The binder covers a mostly helical surface on a signal transduction histidine kinase from Chloropicon (possibly a single domain of it), where hydrophobic side chains lie beside several glutamates. All structures and binding outcomes here are computational estimates, and none has been measured.

Target: MDDEEFVKQLLEEFDKEFWEAMEKIRVGLKTGELEETKIAAHSIKGSAAVFGATDLSEAAKVLEHALKNGETECQDDLTKMADKIESCFKSVDRESLASVMM

Starting binder: QPFSFLNDEDDEIFRKMAKIKFRTFKRYAEKGDTSKAIKIAIDFLSILEDFADPKTLREILKSSKNIEELVENLEKLV

In silico complex, binder last:
Amino acid sequence: MDDEEFVKQLLEEFDKEFWEAMEKIRVGLKTGELEETKIAAHSIKGSAAVFGATDLSEAAKVLEHALKNGETECQDDLTKMADKIESCFKSVDRESLASVMM
Amino acid sequence: QPFSFLNDEDDEIFRKMAKIKFRTFKRYAEKGDTSKAIKIAIDFLSILEDFADPKTLREILKSSKNIEELVENLEKLV
């Protein structure tokens, strides 16, 4: 088994898991399914922390925290938190993560 | 003492969730479905992050060179 190939598989699944969770967040905020949104934000927070994507993990924590505490009255604020999560993910330096994983 | 790092309050529920996820992960790994096995492993690790040091979990990923080693290393946590 090639170490670089295994790390590549891990990062590919991290990317897939992120977009699946991000879709659940976007849909949940639109439909009012806040429990599912909270679970998806938690998933991003945990996986990003494990992969060392600290800014992404912190952004997901902010949304999860707001949902846990019922701080949900401003839809624009929740949407901005979701936008921040996606922005942080797009800023992740994949080469830095791959290097840490090796 | 699997999951000795979990907090007491929701310990039983998280223990059950983590055991189920780990069992599913092992099943896909044994069938050779590496893509599904890795997907479930990442989900399992995201659940554990609240209860384990993320640096420890990251070191497990780093020390695992294939799916078989990942199963072995994660089994030490459960």

Each variant is built on the current lead, meaning the best design so far, and compared with it.

N66L with L70I ranks lower than the starting design. The binder's loop residue N66 grazes target F6, and L70 in helix 4 packs against the same ring. The variant has no reliable predicted pose, so neither replacement can be singled out.

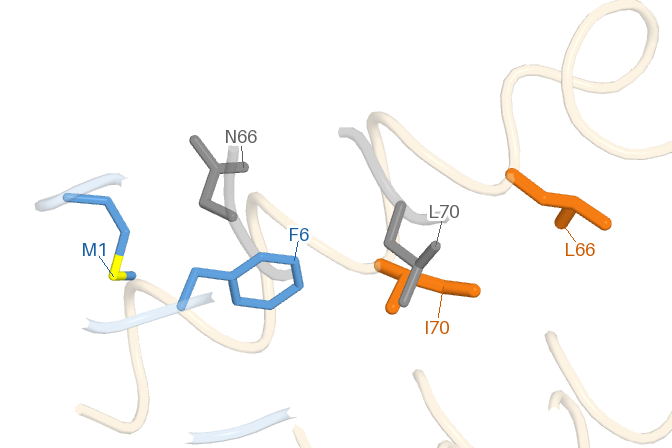
N66L and L70I overlaid on the earlier pose near target M1 and F6, with old side chains gray, new ones orange and target residues blue. Throughout, dashed lines are the polar contacts of just the one model drawn; the text follows the consensus of the predictions, so the two can differ.

Pairing I38K with L61F weakens predicted binding. In the lead, I38 in helix 2 rests on target F6, Q9, L10 and E13, while L61 in helix 3 meets L10, V50 and M101. A charge or a bulky ring may fit these largely hydrophobic sites poorly, but the complex is too uncertain to tell.

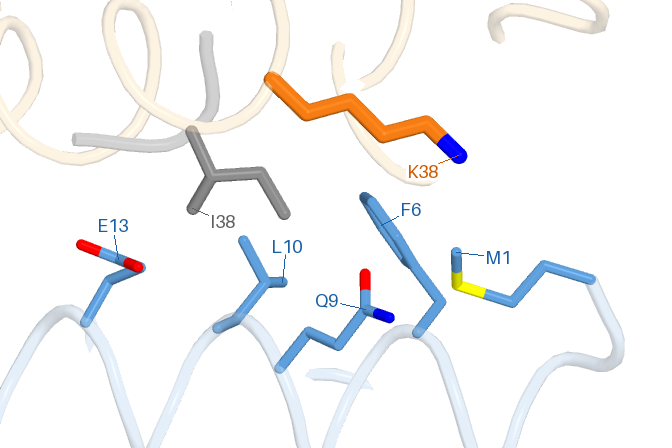
I38K with target M1, F6, Q9, L10 and E13.

P54A ranks higher and becomes the current lead. Proline and alanine at this helix 3 position both pack against target A49, so the contacts do not explain the gain.

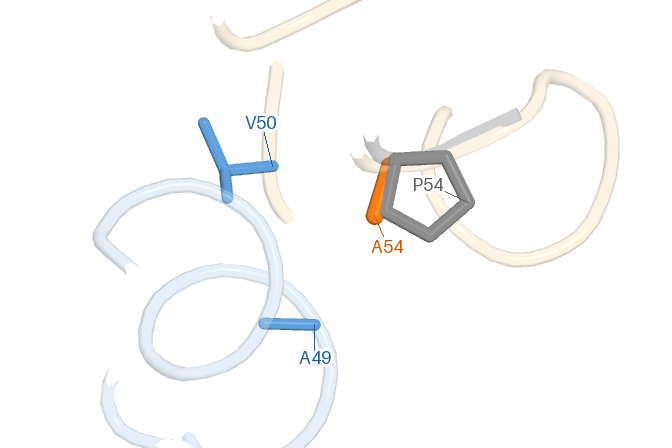
P54A beside target A49 and V50.

With M17W and N66W, predicted binding is much weaker. Binder M17 in helix 1 has no consistent target contact, and N66 only brushes target F6. Two large rings may be hard to accommodate, though no trustworthy pose emerges to show it.

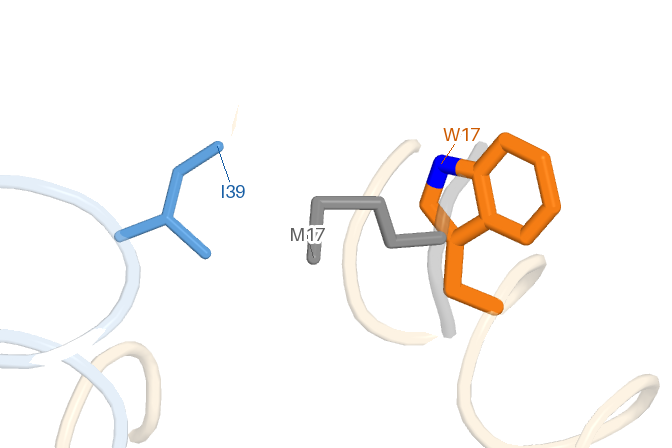
M17W superimposed on the earlier pose, with target I39.

S35Q ranks lower. In the lead, this helix 2 serine just reaches target E13. The longer glutamine might crowd that spot, but its placement is unresolved.

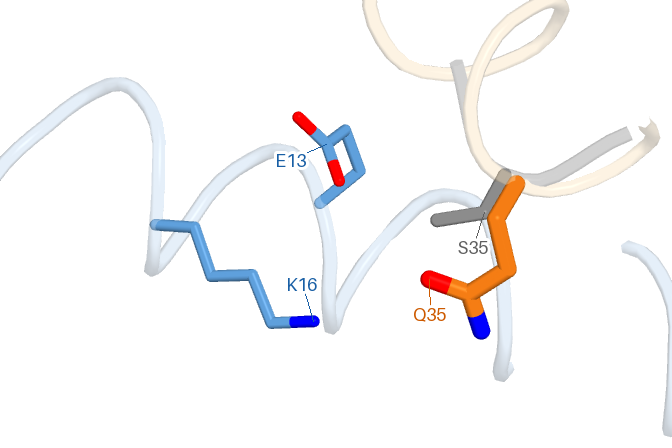
S35Q near target E13 and K16.

D43R leaves the ranking about level and is not kept. The helix 2 aspartate sits near the like charge of target E17, whereas arginine packs on E17 and forms salt bridges with E17 and E20. Binder K39 loses its own bridge to E17, so one pairing may largely substitute for another.

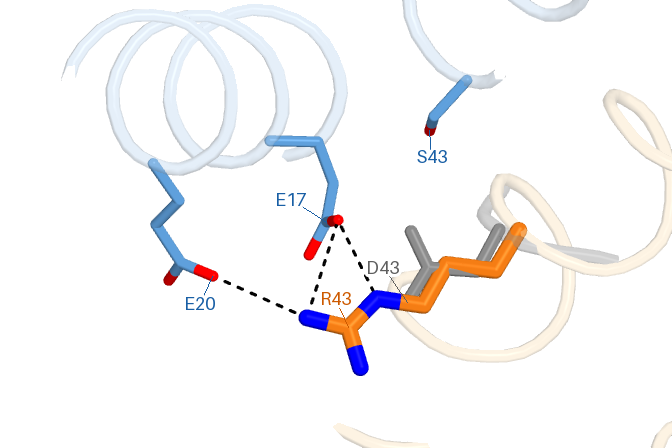
D43R with target E17, E20 and S43.

T34Q plus L61S ranks far lower. Binder T34 hardly contacts target Q9, while L61 now nestles against target L10, F51 and M101. Stripping that hydrophobic cluster of its leucine is a plausible cause, but the replacements are not separated and the binder cannot be placed with confidence.

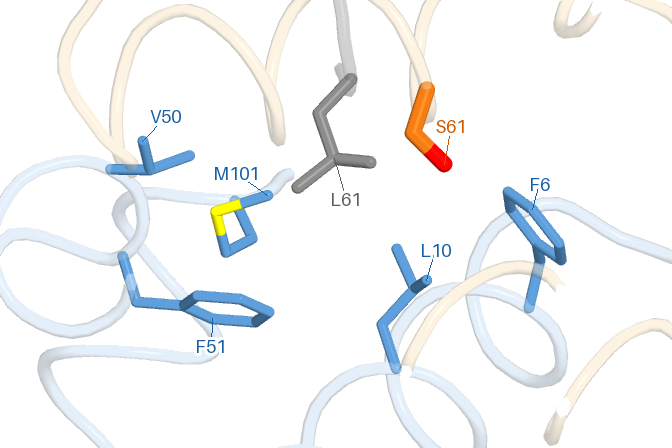
L61S laid onto the earlier pose among target F6, L10, V50, F51 and M101.

Predicted binding is also much weaker for L61E with L70M, again without a dependable pose. Glutamate would bring a charge into the leucine's nonpolar pocket, and methionine would alter the packing on target F6. Either or both could be responsible.

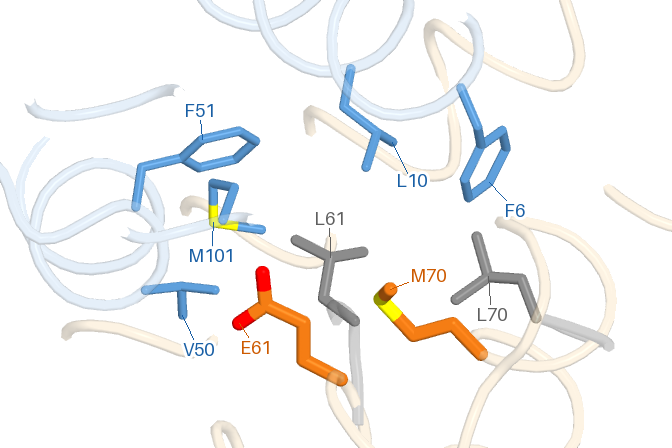
L61E and L70M overlaid on the earlier pose, with target F6, L10, V50, F51 and M101.

E49T strengthens predicted binding and is carried forward. The helix 2 glutamate lies on target G46 and A49. Threonine keeps only the G46 contact, and binder L57 loses its packing on target V50. Since contacts shrink, the benefit may come from having a shorter, uncharged side chain against this flat stretch.

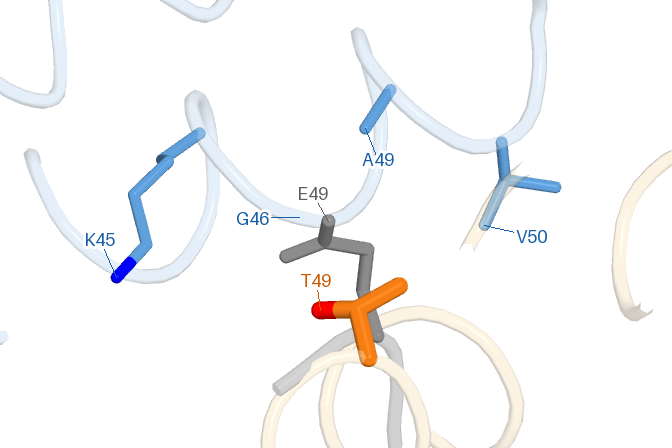
E49T facing target K45, G46, A49 and V50.

A54P together with K62R ranks about the same, so the lead stands. Proline touches target A49 as alanine does. At binder position 62 in helix 3, arginine preserves lysine's packing on target V100 and M101 and its hydrogen bond to the V100 backbone. Restoring proline shows no net cost here, although opposing effects could cancel.

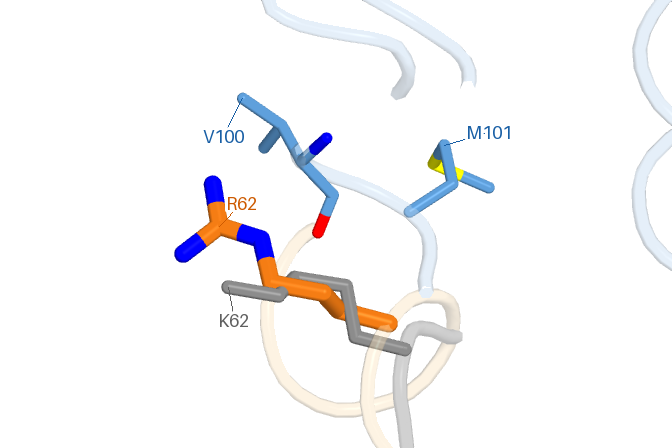
K62R alongside target V100 and M101.

Combining T49F and N66W drops the design far down the ranking. Binder T49 sits against target G46, and N66 skims M1 and F6. Phenylalanine may be too large for that close approach, but the pose is uncertain, and N66W also appeared in an earlier variant that ranked far lower.

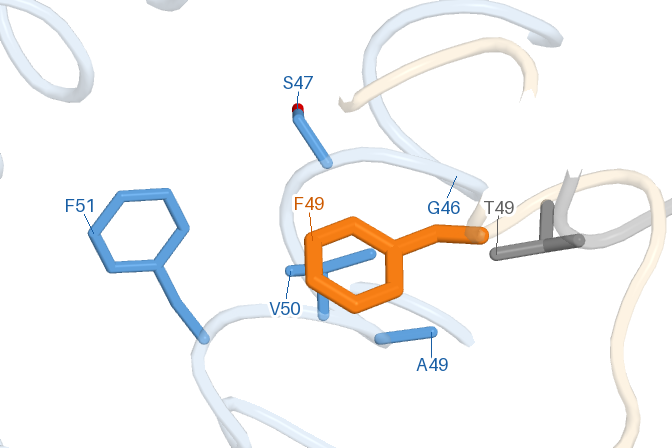
T49F placed on the earlier pose by target G46, S47, A49, V50 and F51.

R58V gives weaker predicted binding. From helix 3, the arginine hydrogen-bonds to the backbone of target A49 and V50 and packs on V50 and G52. Valine retains just the V50 packing. Binder L61 gains contact with V50, but the K39 bridge to target E20, the A54 contact with A49 and the K62 bond to V100 all disappear. This suggests that arginine's reach to the backbone helps seat the binder.

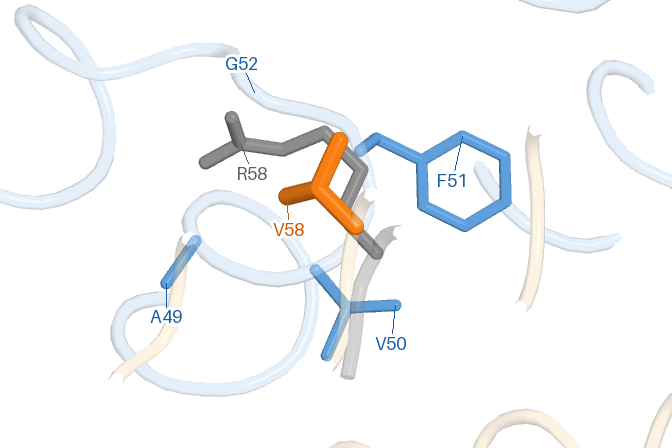
R58V with target A49, V50, F51 and G52.

S46A with K65R ranks higher, and both enter the current lead. In helix 2, alanine gives up serine's hydrogen bonds to the backbone of target S43 and S47 but still packs on G46 and S47. In the loop, arginine contacts target D3 as lysine does. Binder S35 also gains a hydrogen bond to target E13. The serine 46 bonds seem dispensable, though the credit cannot be divided.

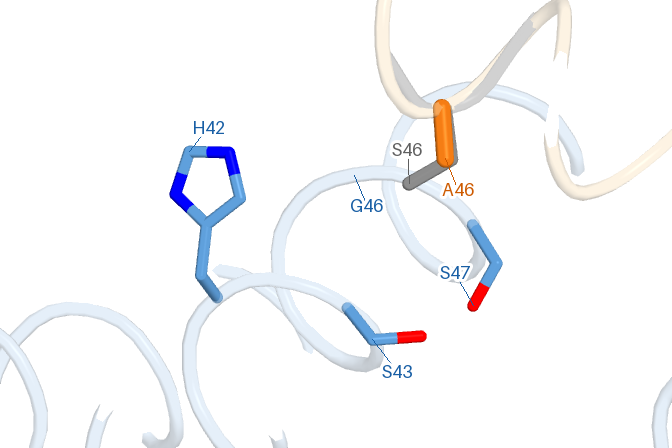
S46A against target H42, S43, G46 and S47.

For D43R, F51Y and K62R together, predicted binding is stronger, and all three are kept. R43 again trades repulsion for salt bridges with target E17 and E20, this time with no loss noted at binder K39. The binder's position 51 in helix 2 makes no lasting target contact with either ring. R62 stays on target V100 and M101 but lacks the backbone hydrogen bond. Better charge pairing could contribute, yet D43R alone made little difference earlier, so the gain belongs to the combination.

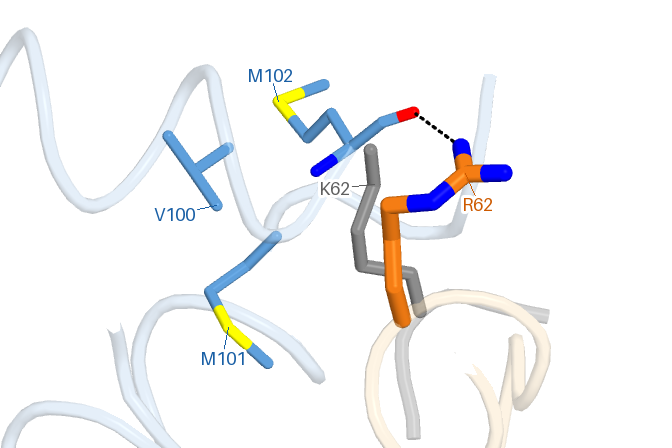
K62R near target V100, M101 and M102.

I42V ranks far lower. The helix 2 isoleucine packs on target E13, F14 and F51, and valine, one carbon smaller, no longer reaches F14. Binder S35 loses its bond to E13, and K39 moves from target E17 and E20 to E13, while T34 picks up target M1. Underfilling this site appears to unsettle the neighboring polar contacts too.

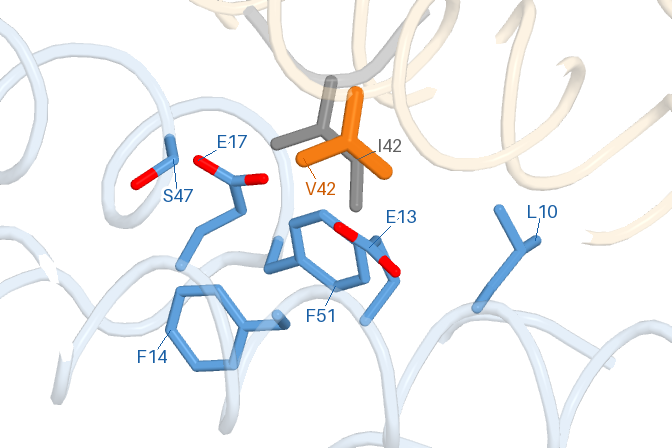
I42V among target L10, E13, F14, E17, S47 and F51.

L57M weakens predicted binding. Both side chains at this helix 3 position only graze target V50, but elsewhere binder I42 loses target F14, T49 loses G46, and R58 loses its bond to the V50 backbone. The leucine may work indirectly, by holding the binder's helices in place.

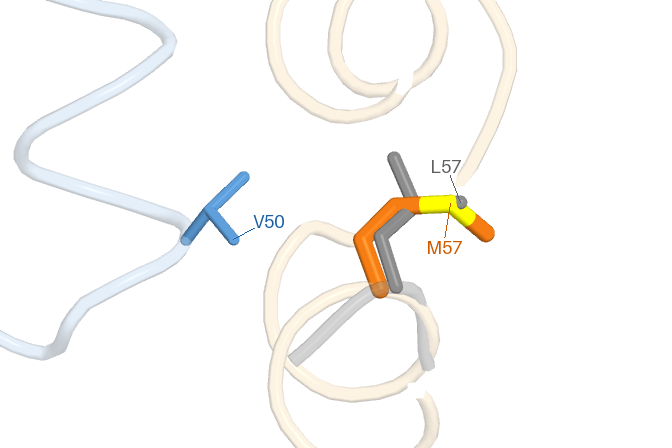
L57M next to target V50.

The best design overall carries D43R, S46A, E49T, F51Y, P54A, K62R and K65R. It ranks far higher than the start, and its interface is predicted with confidence.

Final binder: QPFSFLNDEDDEIFRKMAKIKFRTFKRYAEKGDTSKAIKIAIRFLAILTDYADAKTLREILRSSRNIEELVENLEKLV

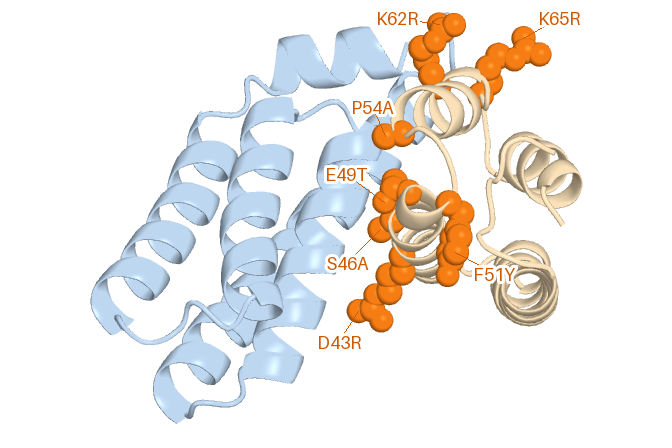
The final complex, with the target pale blue, the binder pale orange and side chains that differ from the start as orange spheres.

Against this target, the predictions favor a binder whose helices 2 and 3 supply a well-fitted aliphatic center. Binder I42 against target F14 and F51 has the clearest support, since even valine costs a great deal. Binder I38 and L61 cover the patch around target L10, and I67 and L70 meet target F6. Variants altering 38, 61 or 70 all rank lower, though each includes a second replacement.

Across target G46 to A49, the favored designs present small, uncharged side chains at binder positions 46, 49 and 54. Around the edges, they use arginine at 58 to reach the target backbone, serine at 35 beside target E13, positive residues at 39 and 43 facing target E17 and E20, and a long basic side chain at 62 over target V100 and M101.

The predictions argue against shortening binder I42 or R58, lengthening S35 to glutamine, or exchanging L57 for methionine. With less certainty, they also disfavor polar or charged residues in the hydrophobic center and large rings at binder positions 17, 49, 61 and 66.